User: What is this design aimed at, and how does it sit?

Target, a polyketide cyclase from Reticulibacter mediterranei: MFQHMNRTPYQLVQGFFVDIRSGHHLDRVNDYLAPCVIAHQVIGEDANSVVIRTPENYVDHVREMHVAYGDFSLKIEECLAQEDRVYVRWRQTGIHLAEIEGFSPTGLPIEEVASAVYRIKNDRIVEYWIQIDRHGLFLQLERQAQSTTHE

Starting design, a 90-residue minibinder: SDEKEELEEEIYEVQDLILEELEEQGDDEQYEEKKKFAKSIKEGIEEYGESDPDDADDDFEYFLEIVLRFAKNQYERAINGEGLFFFIYH

A model of the two together, with the target as the first chain:
């Protein structure tokens, strides 16, 4: 009978990446995410930089990423924890299989680098701040679009 | 406290307004999606409140304020006929 998970914030976030962010064990999402998670996304021109995610909503997002990037690989390049905060820097490597940022799919390799800080409360992720190298992603997509139009 | 209770009540009221608006529009898909979402919000608020026996925790009030702001944004999107669920890559 399992009643209590004895894990550190570091172990929790590591597991979240291995099980959920990867898409490998999405059925376990409630072991990692609180029912209501504050997500601070990158700042843009719109005022929608902070959103609320639910476990089901997050799983749907990961499934959309698998449609767009295929069976991508995810490498944690750095993971640092202090108290209730965990910093992760990672690289996602996939294939351009669906429309991304307005660019039609090319079937070519594509990479996304990102970092985030996760806040843990009551053995669950309750809040996170994410930074994504969107310019690097855009340059890849633009280069792929120009390359495929040569044909 | 009275402030936290008022925030919770306002959150639930705004979520009900969203559901009413989607129903009036006949947007069955977003209605069902928002209904599931609203249930998770209620569960999240309950877990936050139960995990802190001392009601003086500013963290819970901070959480409720953000949830309310997001709900109001969703309501504004609903009345404008826009999608309620999105991910921003900024």
């Amino acid at each position: 009978m399992f009643q209590h998970m004895n894990r550190t914030p570091y172990q929790l976030v590591q597991g979240f990446f291995v099980d959920i962010r990867s898409g490998h064990h999405l059925d376990r999402v409630n072991d990692y995410l609180a029912p209501c998670v504050i997500a601070h996304q990158v700042i843009g021109e719109d005022a929608n930089s902070v959103v609320i995610r639910t476990p089901e909503n997050y799983v749907d997002h990961v499934r959309e990423m698998h449609v767009a990037y295929g069976d991508f690989s995810l490498k944690i390049e750095e993971c640092l924890a202090q108290e209730d905060r965990v910093y992760v820097r990672w690289r996602q490597t996939g294939i351009h299989l669906a429309e991304i940022e307005g660019f039609s799919p090319t079937g070519l390799p594509i990479e996304e680098v990102a970092s985030a800080v996760y806040r843990i409360k009551n053995d669950r992720i309750v809040e996170y701040w994410i930074q994504i190298d969107r310019h690097g992603l855009f340059l890849q997509l633009e280069r792929q679009a120009q390359s495929t139009t040569h044909e | 406290s009275d402030e936290k209770e008022e925030l919770e009540e306002e959150i639930y009221e705004v979520q009900d307004l969203i559901l009413e608006e989607l129903e009036e529009q006949g947007d069955d898909e977003q209605y069902e999606e928002k209904k599931k979402f609203a249930k998770s919000i209620k569960e999240g608020i309950e877990e936050y409140g139960e995990s802190d026996p001392d009601d003086a925790d500013d963290d819970f009030e901070y959480f409720l304020e953000i949830v309310l702001r997001f709900a109001k944004n969703q309501y504004e999107r609903a009345i404008n006929g826009e999608g309620l669920f999105f991910f921003i890559y900024h």

Model: Its second helix lies against the target's Pro35, Cys36 and Thr54. Its third crosses the strand residues Ile38, Val51 and Ile52, and its tail reaches the target's Gln41, His61 and Arg134. All structures and outcomes here are computed, with nothing measured in an assay. Each round is compared with the parent sequence, the best design so far.

User: Does His90Asn hurt predicted binding?

Model: No, predicted binding is essentially unchanged. Histidine only grazes the target's Gln41, while asparagine makes backbone hydrogen bonds to Gln41 and Tyr128 and rests on Ile130 and Ile132. The added contacts bring no advantage, and the parent stays.

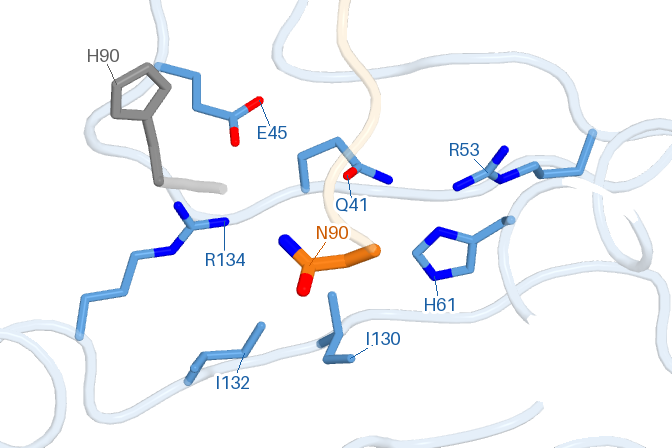
His90Asn near the target's Gln41, Ile130 and Ile132, with the old side chain gray, the new one orange and target residues blue. In every panel, a dashed line is a polar contact in that particular model; some don't hold up in repeat predictions, and the text doesn't count them.

User: Is the Glu47Leu variant predicted to bind less well?

Model: No, comparable binding is expected. Either side chain in the second helix leans on the target's Pro35, so charge seems unimportant here.

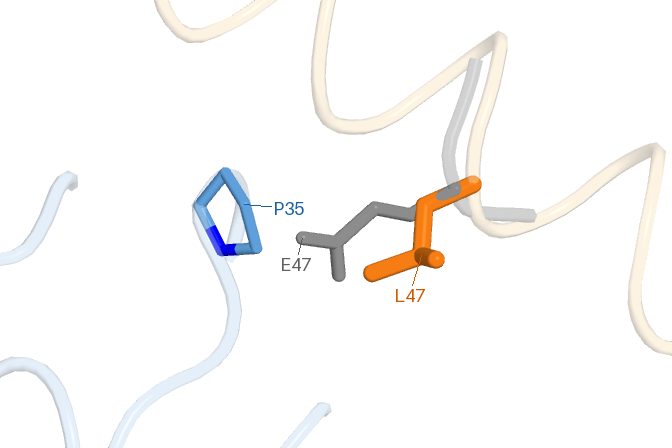
Glu47Leu beside the target's Pro35.

User: Imagine the parent with Phe87Asp/Ile88Lys. How would modelled affinity compare?

Model: It is predicted to be roughly unchanged. In the tail, position 87 trades contact with the target's His61 for a salt bridge to Arg53, while position 88 lets go of Gln41 and Asn48. The gain may offset the losses.

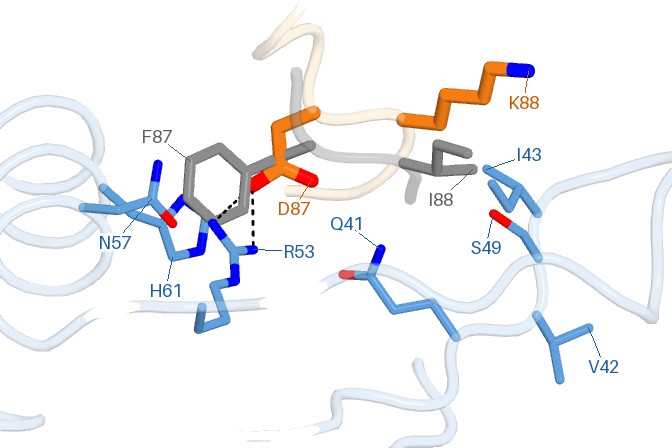
Phe87Asp/Ile88Lys near the target's Gln41, Arg53 and His61.

User: Does Glu47Val/Tyr89Lys weaken computed binding?

Model: No, the prediction hardly moves. Valine only skims the target's Pro35, and lysine brushes His61 where tyrosine lay against Arg134. Neither original contact looks essential.

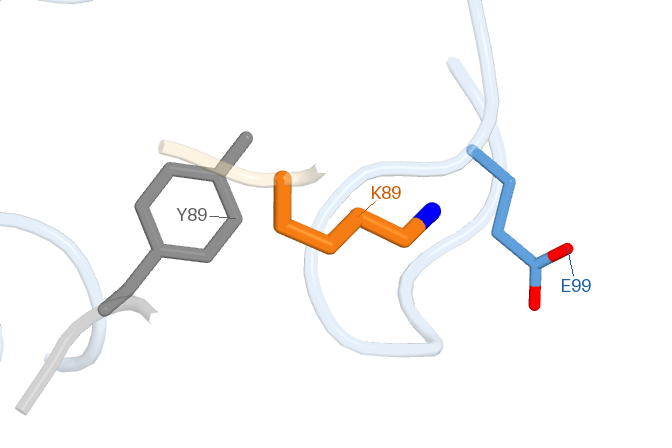
Tyr89Lys with the target's Glu99.

User: Is poorer binding expected from Gly44Leu/Glu47Tyr?

Model: Yes, far weaker binding is predicted, and no reliable pose emerges. The binder's Gly44 lies just off the target's Pro35 and Cys36, with Glu47 also on Pro35. Larger side chains may crowd the helix away, though the pair cannot show which is responsible.

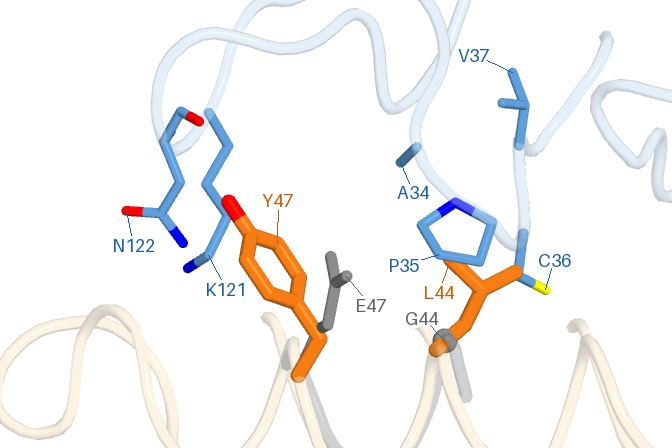
Gly44Leu/Glu47Tyr laid onto the parent's pose, by the target's Pro35 and Cys36.

User: How would a Phe87Leu/Tyr89Gln version compare?

Model: Its predicted affinity is lower. Leucine loses phenylalanine's contact with the target's His61, and glutamine swaps Arg134 for glancing contacts with Gln41, Glu45 and His61. The binder's Tyr62 also stops leaning on the target's Glu127. Unlike Asp87, Leu87 offers no replacement contact, which may contribute.

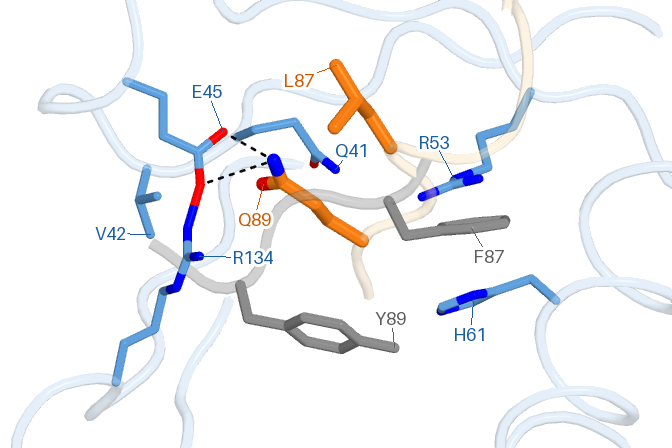
Phe87Leu/Tyr89Gln near the target's Gln41, His61 and Arg134.

User: Does Gly44Ala hurt?

Model: Yes, it hurts predicted binding. The new methyl meets the target's Cys36, but the binder's Ser40 leaves Thr54, and its Glu43 and Glu47 leave Pro35. Together with the leucine variant, this suggests that glycine lets the helix lie close.

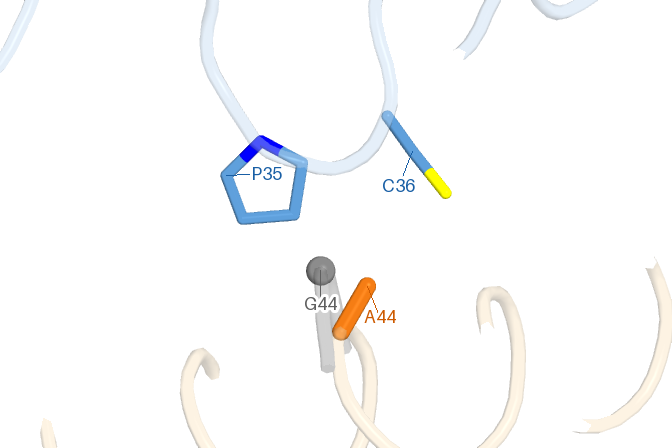
Gly44Ala against the target's Pro35 and Cys36.

User: Would Glu43Tyr/Tyr48Leu be predicted to bind less well?

Model: Yes, weaker binding is expected. Position 43 stays on the target's Pro35, but leucine loses Tyr48's hydrogen bond to the target's Arg119 and its contact with Lys121. The binder's Glu47 also slips off Pro35. Either substitution could be responsible.

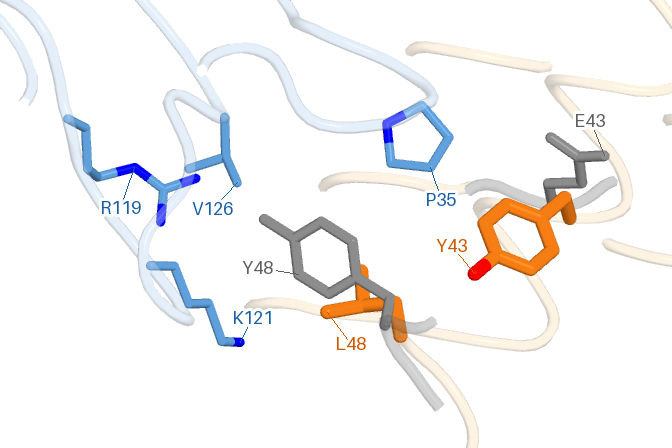
Glu43Tyr/Tyr48Leu near the target's Pro35, Arg119 and Lys121.

User: Suppose the only changes are Ile88Arg/Tyr89Asn. What happens to predicted affinity?

Model: Modelled affinity is comparable. The tail gives up contacts with the target's Gln41, Asn48 and Arg134, and both new residues merely brush Glu64. Those tail contacts seem to contribute little in this parent.

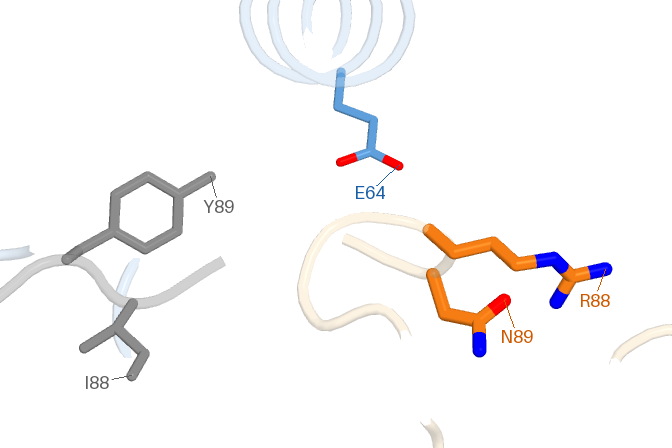
Ile88Arg/Tyr89Asn near the target's Glu64.

User: Is Asp59Trp harmful to modelled binding?

Model: No, predicted binding holds steady. This third-helix aspartate forms salt bridges with the target's Arg119 and Lys121. Tryptophan instead lies against them and Val126 and hydrogen-bonds to Glu127, while the binder's Tyr48 shifts to Cys36 and Val126. Surface contact apparently can replace charge pairing here.

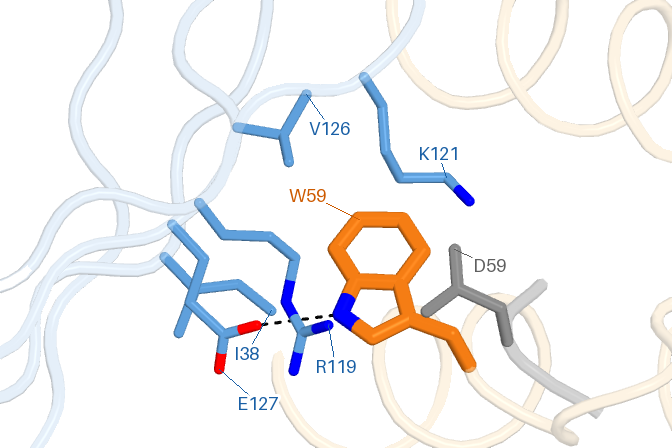
Asp59Trp among the target's Arg119, Lys121, Val126 and Glu127.

User: Would Ile66Ser be expected to bind more weakly?

Model: No, similar binding is expected. Serine still touches the target's Ile38, and the binder's Tyr62 joins it there, perhaps making up for the smaller side chain. The parent remains the starting design.

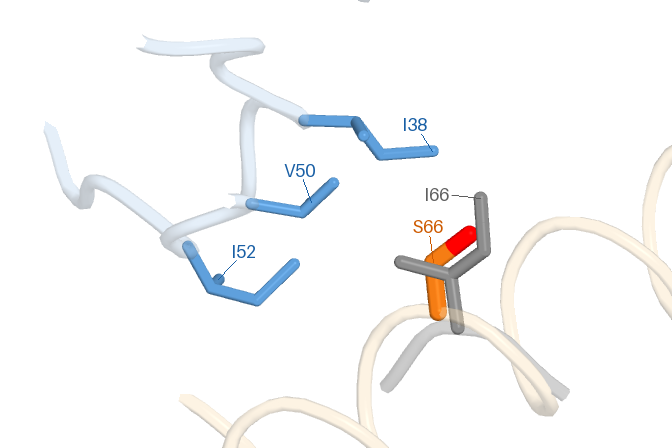
Ile66Ser by the target's Ile38, Val50 and Ile52.

User: Picture a Phe37Leu/Tyr89Ser variant. How does it compare?

Model: Predicted affinity is about the same. In the second helix, leucine only skims the target's Thr54 and Asn57, where phenylalanine covered Ile52 and Thr54. Ser89 leaves the target's Arg134 but hydrogen-bonds to Gln41 and Glu45 and, through its backbone, to Arg53 and His61. These effects may cancel.

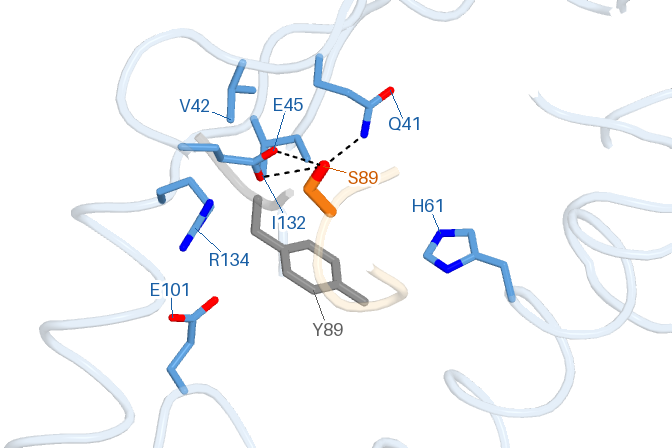
Tyr89Ser near the target's Gln41, Glu45 and His61.

User: Does Phe70Asn hurt computed binding?

Model: No, it is predicted to help, and this becomes the parent sequence. In the third helix, phenylalanine rests on the target's Val51 and Ile52. Asparagine keeps the Ile52 contact and hydrogen-bonds to its backbone. An exposed strand backbone offers polar partners, which plausibly suit an amide better than a ring.

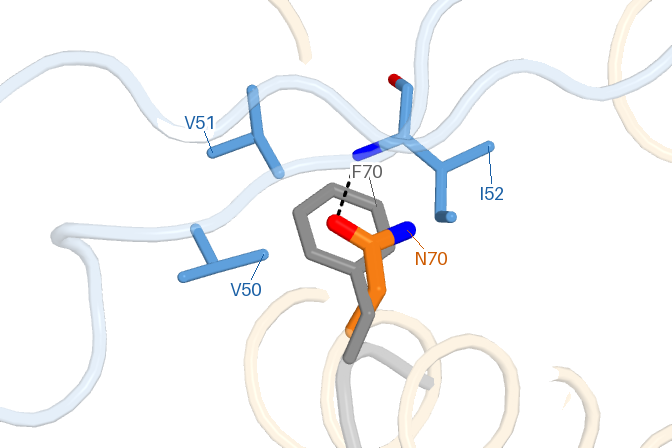
Phe70Asn beside the target's Val50, Val51 and Ile52.

User: Is Phe37Asp/Phe63Leu predicted to bind less well than this parent?

Model: No, better binding is predicted, and both substitutions are carried forward. Leu63, in the third helix, keeps phenylalanine's contacts with the target's Cys36 and Ile38. Asp37 gives up Ile52 and Thr54 and only grazes Asn57.

The pose shifts: the binder's Ser40 hydrogen-bonds to the target's Thr54 and Glu56, its Lys36 switches salt bridges from Glu56 to Asp60, and its Glu33 no longer sits by the like-charged Asp60. Shedding bulk may allow this reseating, but neither substitution can be credited alone.

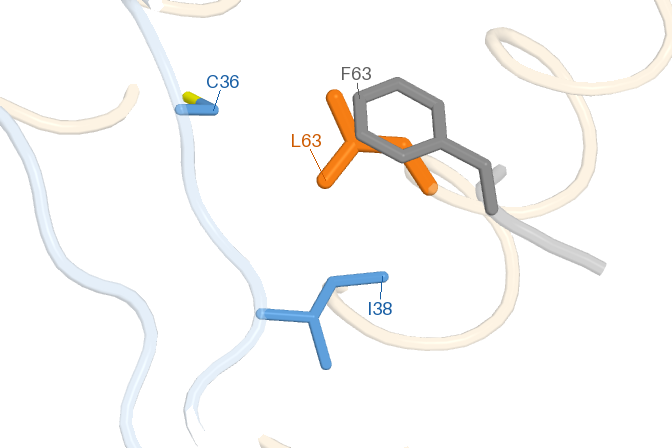
Phe63Leu against the target's Cys36 and Ile38.

User: Imagine adding Arg77Gln. How would modelled affinity compare?

Model: It is predicted to fall. This third-helix arginine forms a salt bridge with the target's Asp46, whereas glutamine only brushes Asp46 and Asn48. The tail loses contacts with the target's Glu45 and Ile132, and the binder's Glu33 nears the like-charged Glu64. Which of these changes matters is unclear.

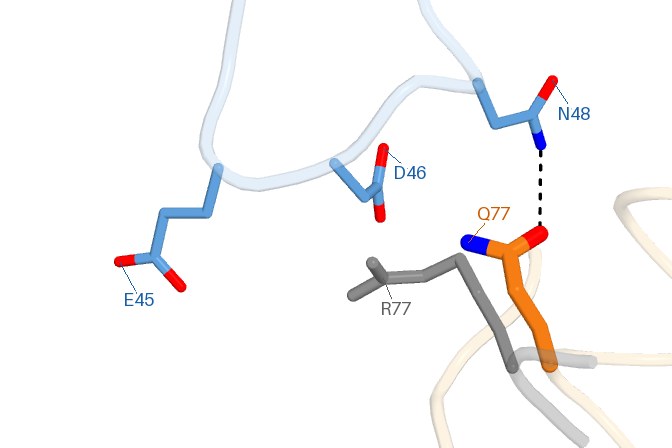
Arg77Gln near the target's Glu45, Asp46 and Asn48.

User: Does Arg77Ala hurt predicted binding?

Model: No, predicted binding is essentially unchanged. Alanine loses the same salt bridge and tail contacts, so those losses alone cannot explain the glutamine result. The approach of the binder's Glu33 to the target's Glu64, seen only with glutamine, is a possible but unproven factor.

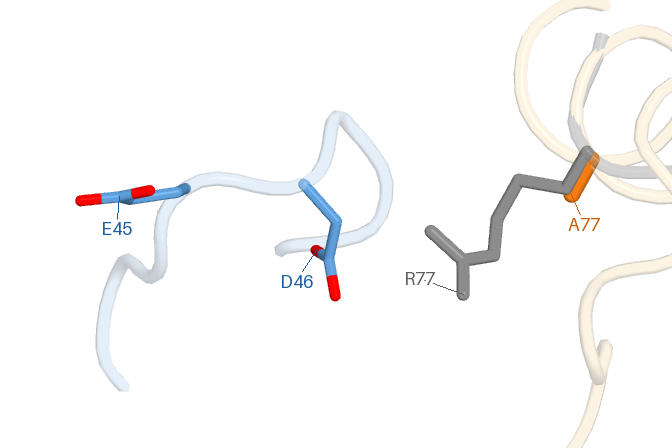
Arg77Ala near the target's Glu45 and Asp46.

User: Would the Tyr89Phe variant be predicted to bind less well?

Model: No, comparable binding is expected. In this parent, Tyr89 hydrogen-bonds to the target's Ser49 and the backbone of Glu45. Phenylalanine loses those bonds but still rests on Gln41 and Val51 and keeps its backbone bonds to Arg53 and His61. The hydroxyl appears dispensable.

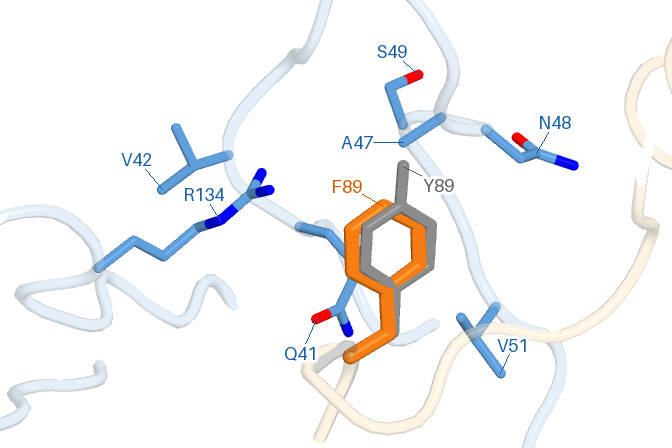
Tyr89Phe near the target's Gln41, Ser49 and Val51.

User: How would a version differing only by Tyr48Leu compare?

Model: Modelled affinity is roughly unchanged, so the parent stays. Tyrosine now has only glancing contact with the target's Pro35 and Lys121, and leucine settles on Pro35. Since the parent has changed, this does not show that Glu43Tyr caused the earlier pair's decline.

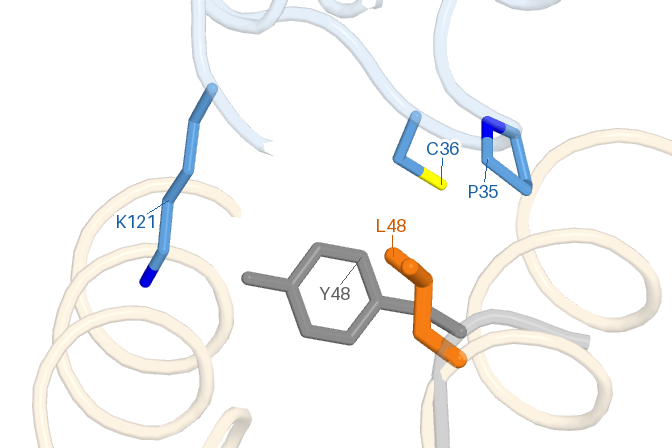
Tyr48Leu by the target's Pro35, Cys36 and Lys121.

User: Which design comes out best overall?

Model: The one carrying Phe37Asp/Phe63Leu/Phe70Asn. It is predicted to bind far better than the start, with a confidently modelled interface.

Its sequence is: SDEKEELEEEIYEVQDLILEELEEQGDDEQYEEKKKDAKSIKEGIEEYGESDPDDADDDFEYLLEIVLRNAKNQYERAINGEGLFFFIYH

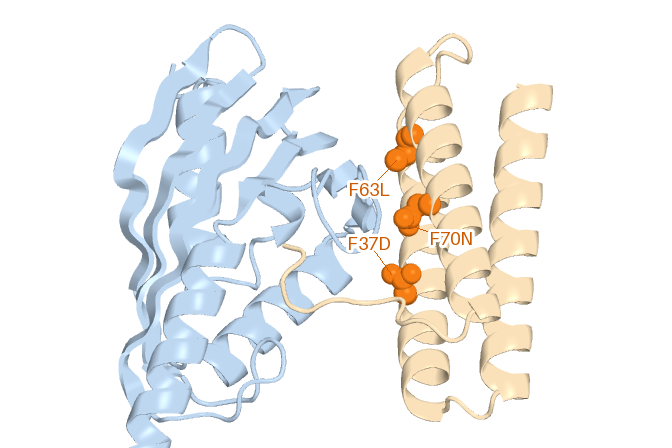
The final complex, with the target pale blue, the binder pale orange and the side chains that differ from the start as orange spheres.

User: What does this target want from a binder?

Model: The predictions favor modest side chains along its strands: Asn70 at the target's Ile52, and Leu63, introduced together with Asp37, on Cys36 and Ile38. The binder's Ile41, Tyr62, Ile66 and Val67 complete that patch, though position 66 accepts serine.

Around it, the binder's Ser40 hydrogen-bonds to the target's Thr54 and Glu56, Lys36 pairs with Asp60, and Asp59 pairs with Arg119 and Lys121, where tryptophan also serves. The tail makes extensive contact, with Phe87 on the target's Met65, Tyr69 and Ile100, yet most tail substitutions change little, so its contacts are a poor guide to predicted affinity.

Above all, the predictions favor keeping glycine at 44, facing the target's Pro35 and Cys36. They disfavor added bulk there, glutamine at 77, and the pairs Glu43Tyr/Tyr48Leu and Phe87Leu/Tyr89Gln.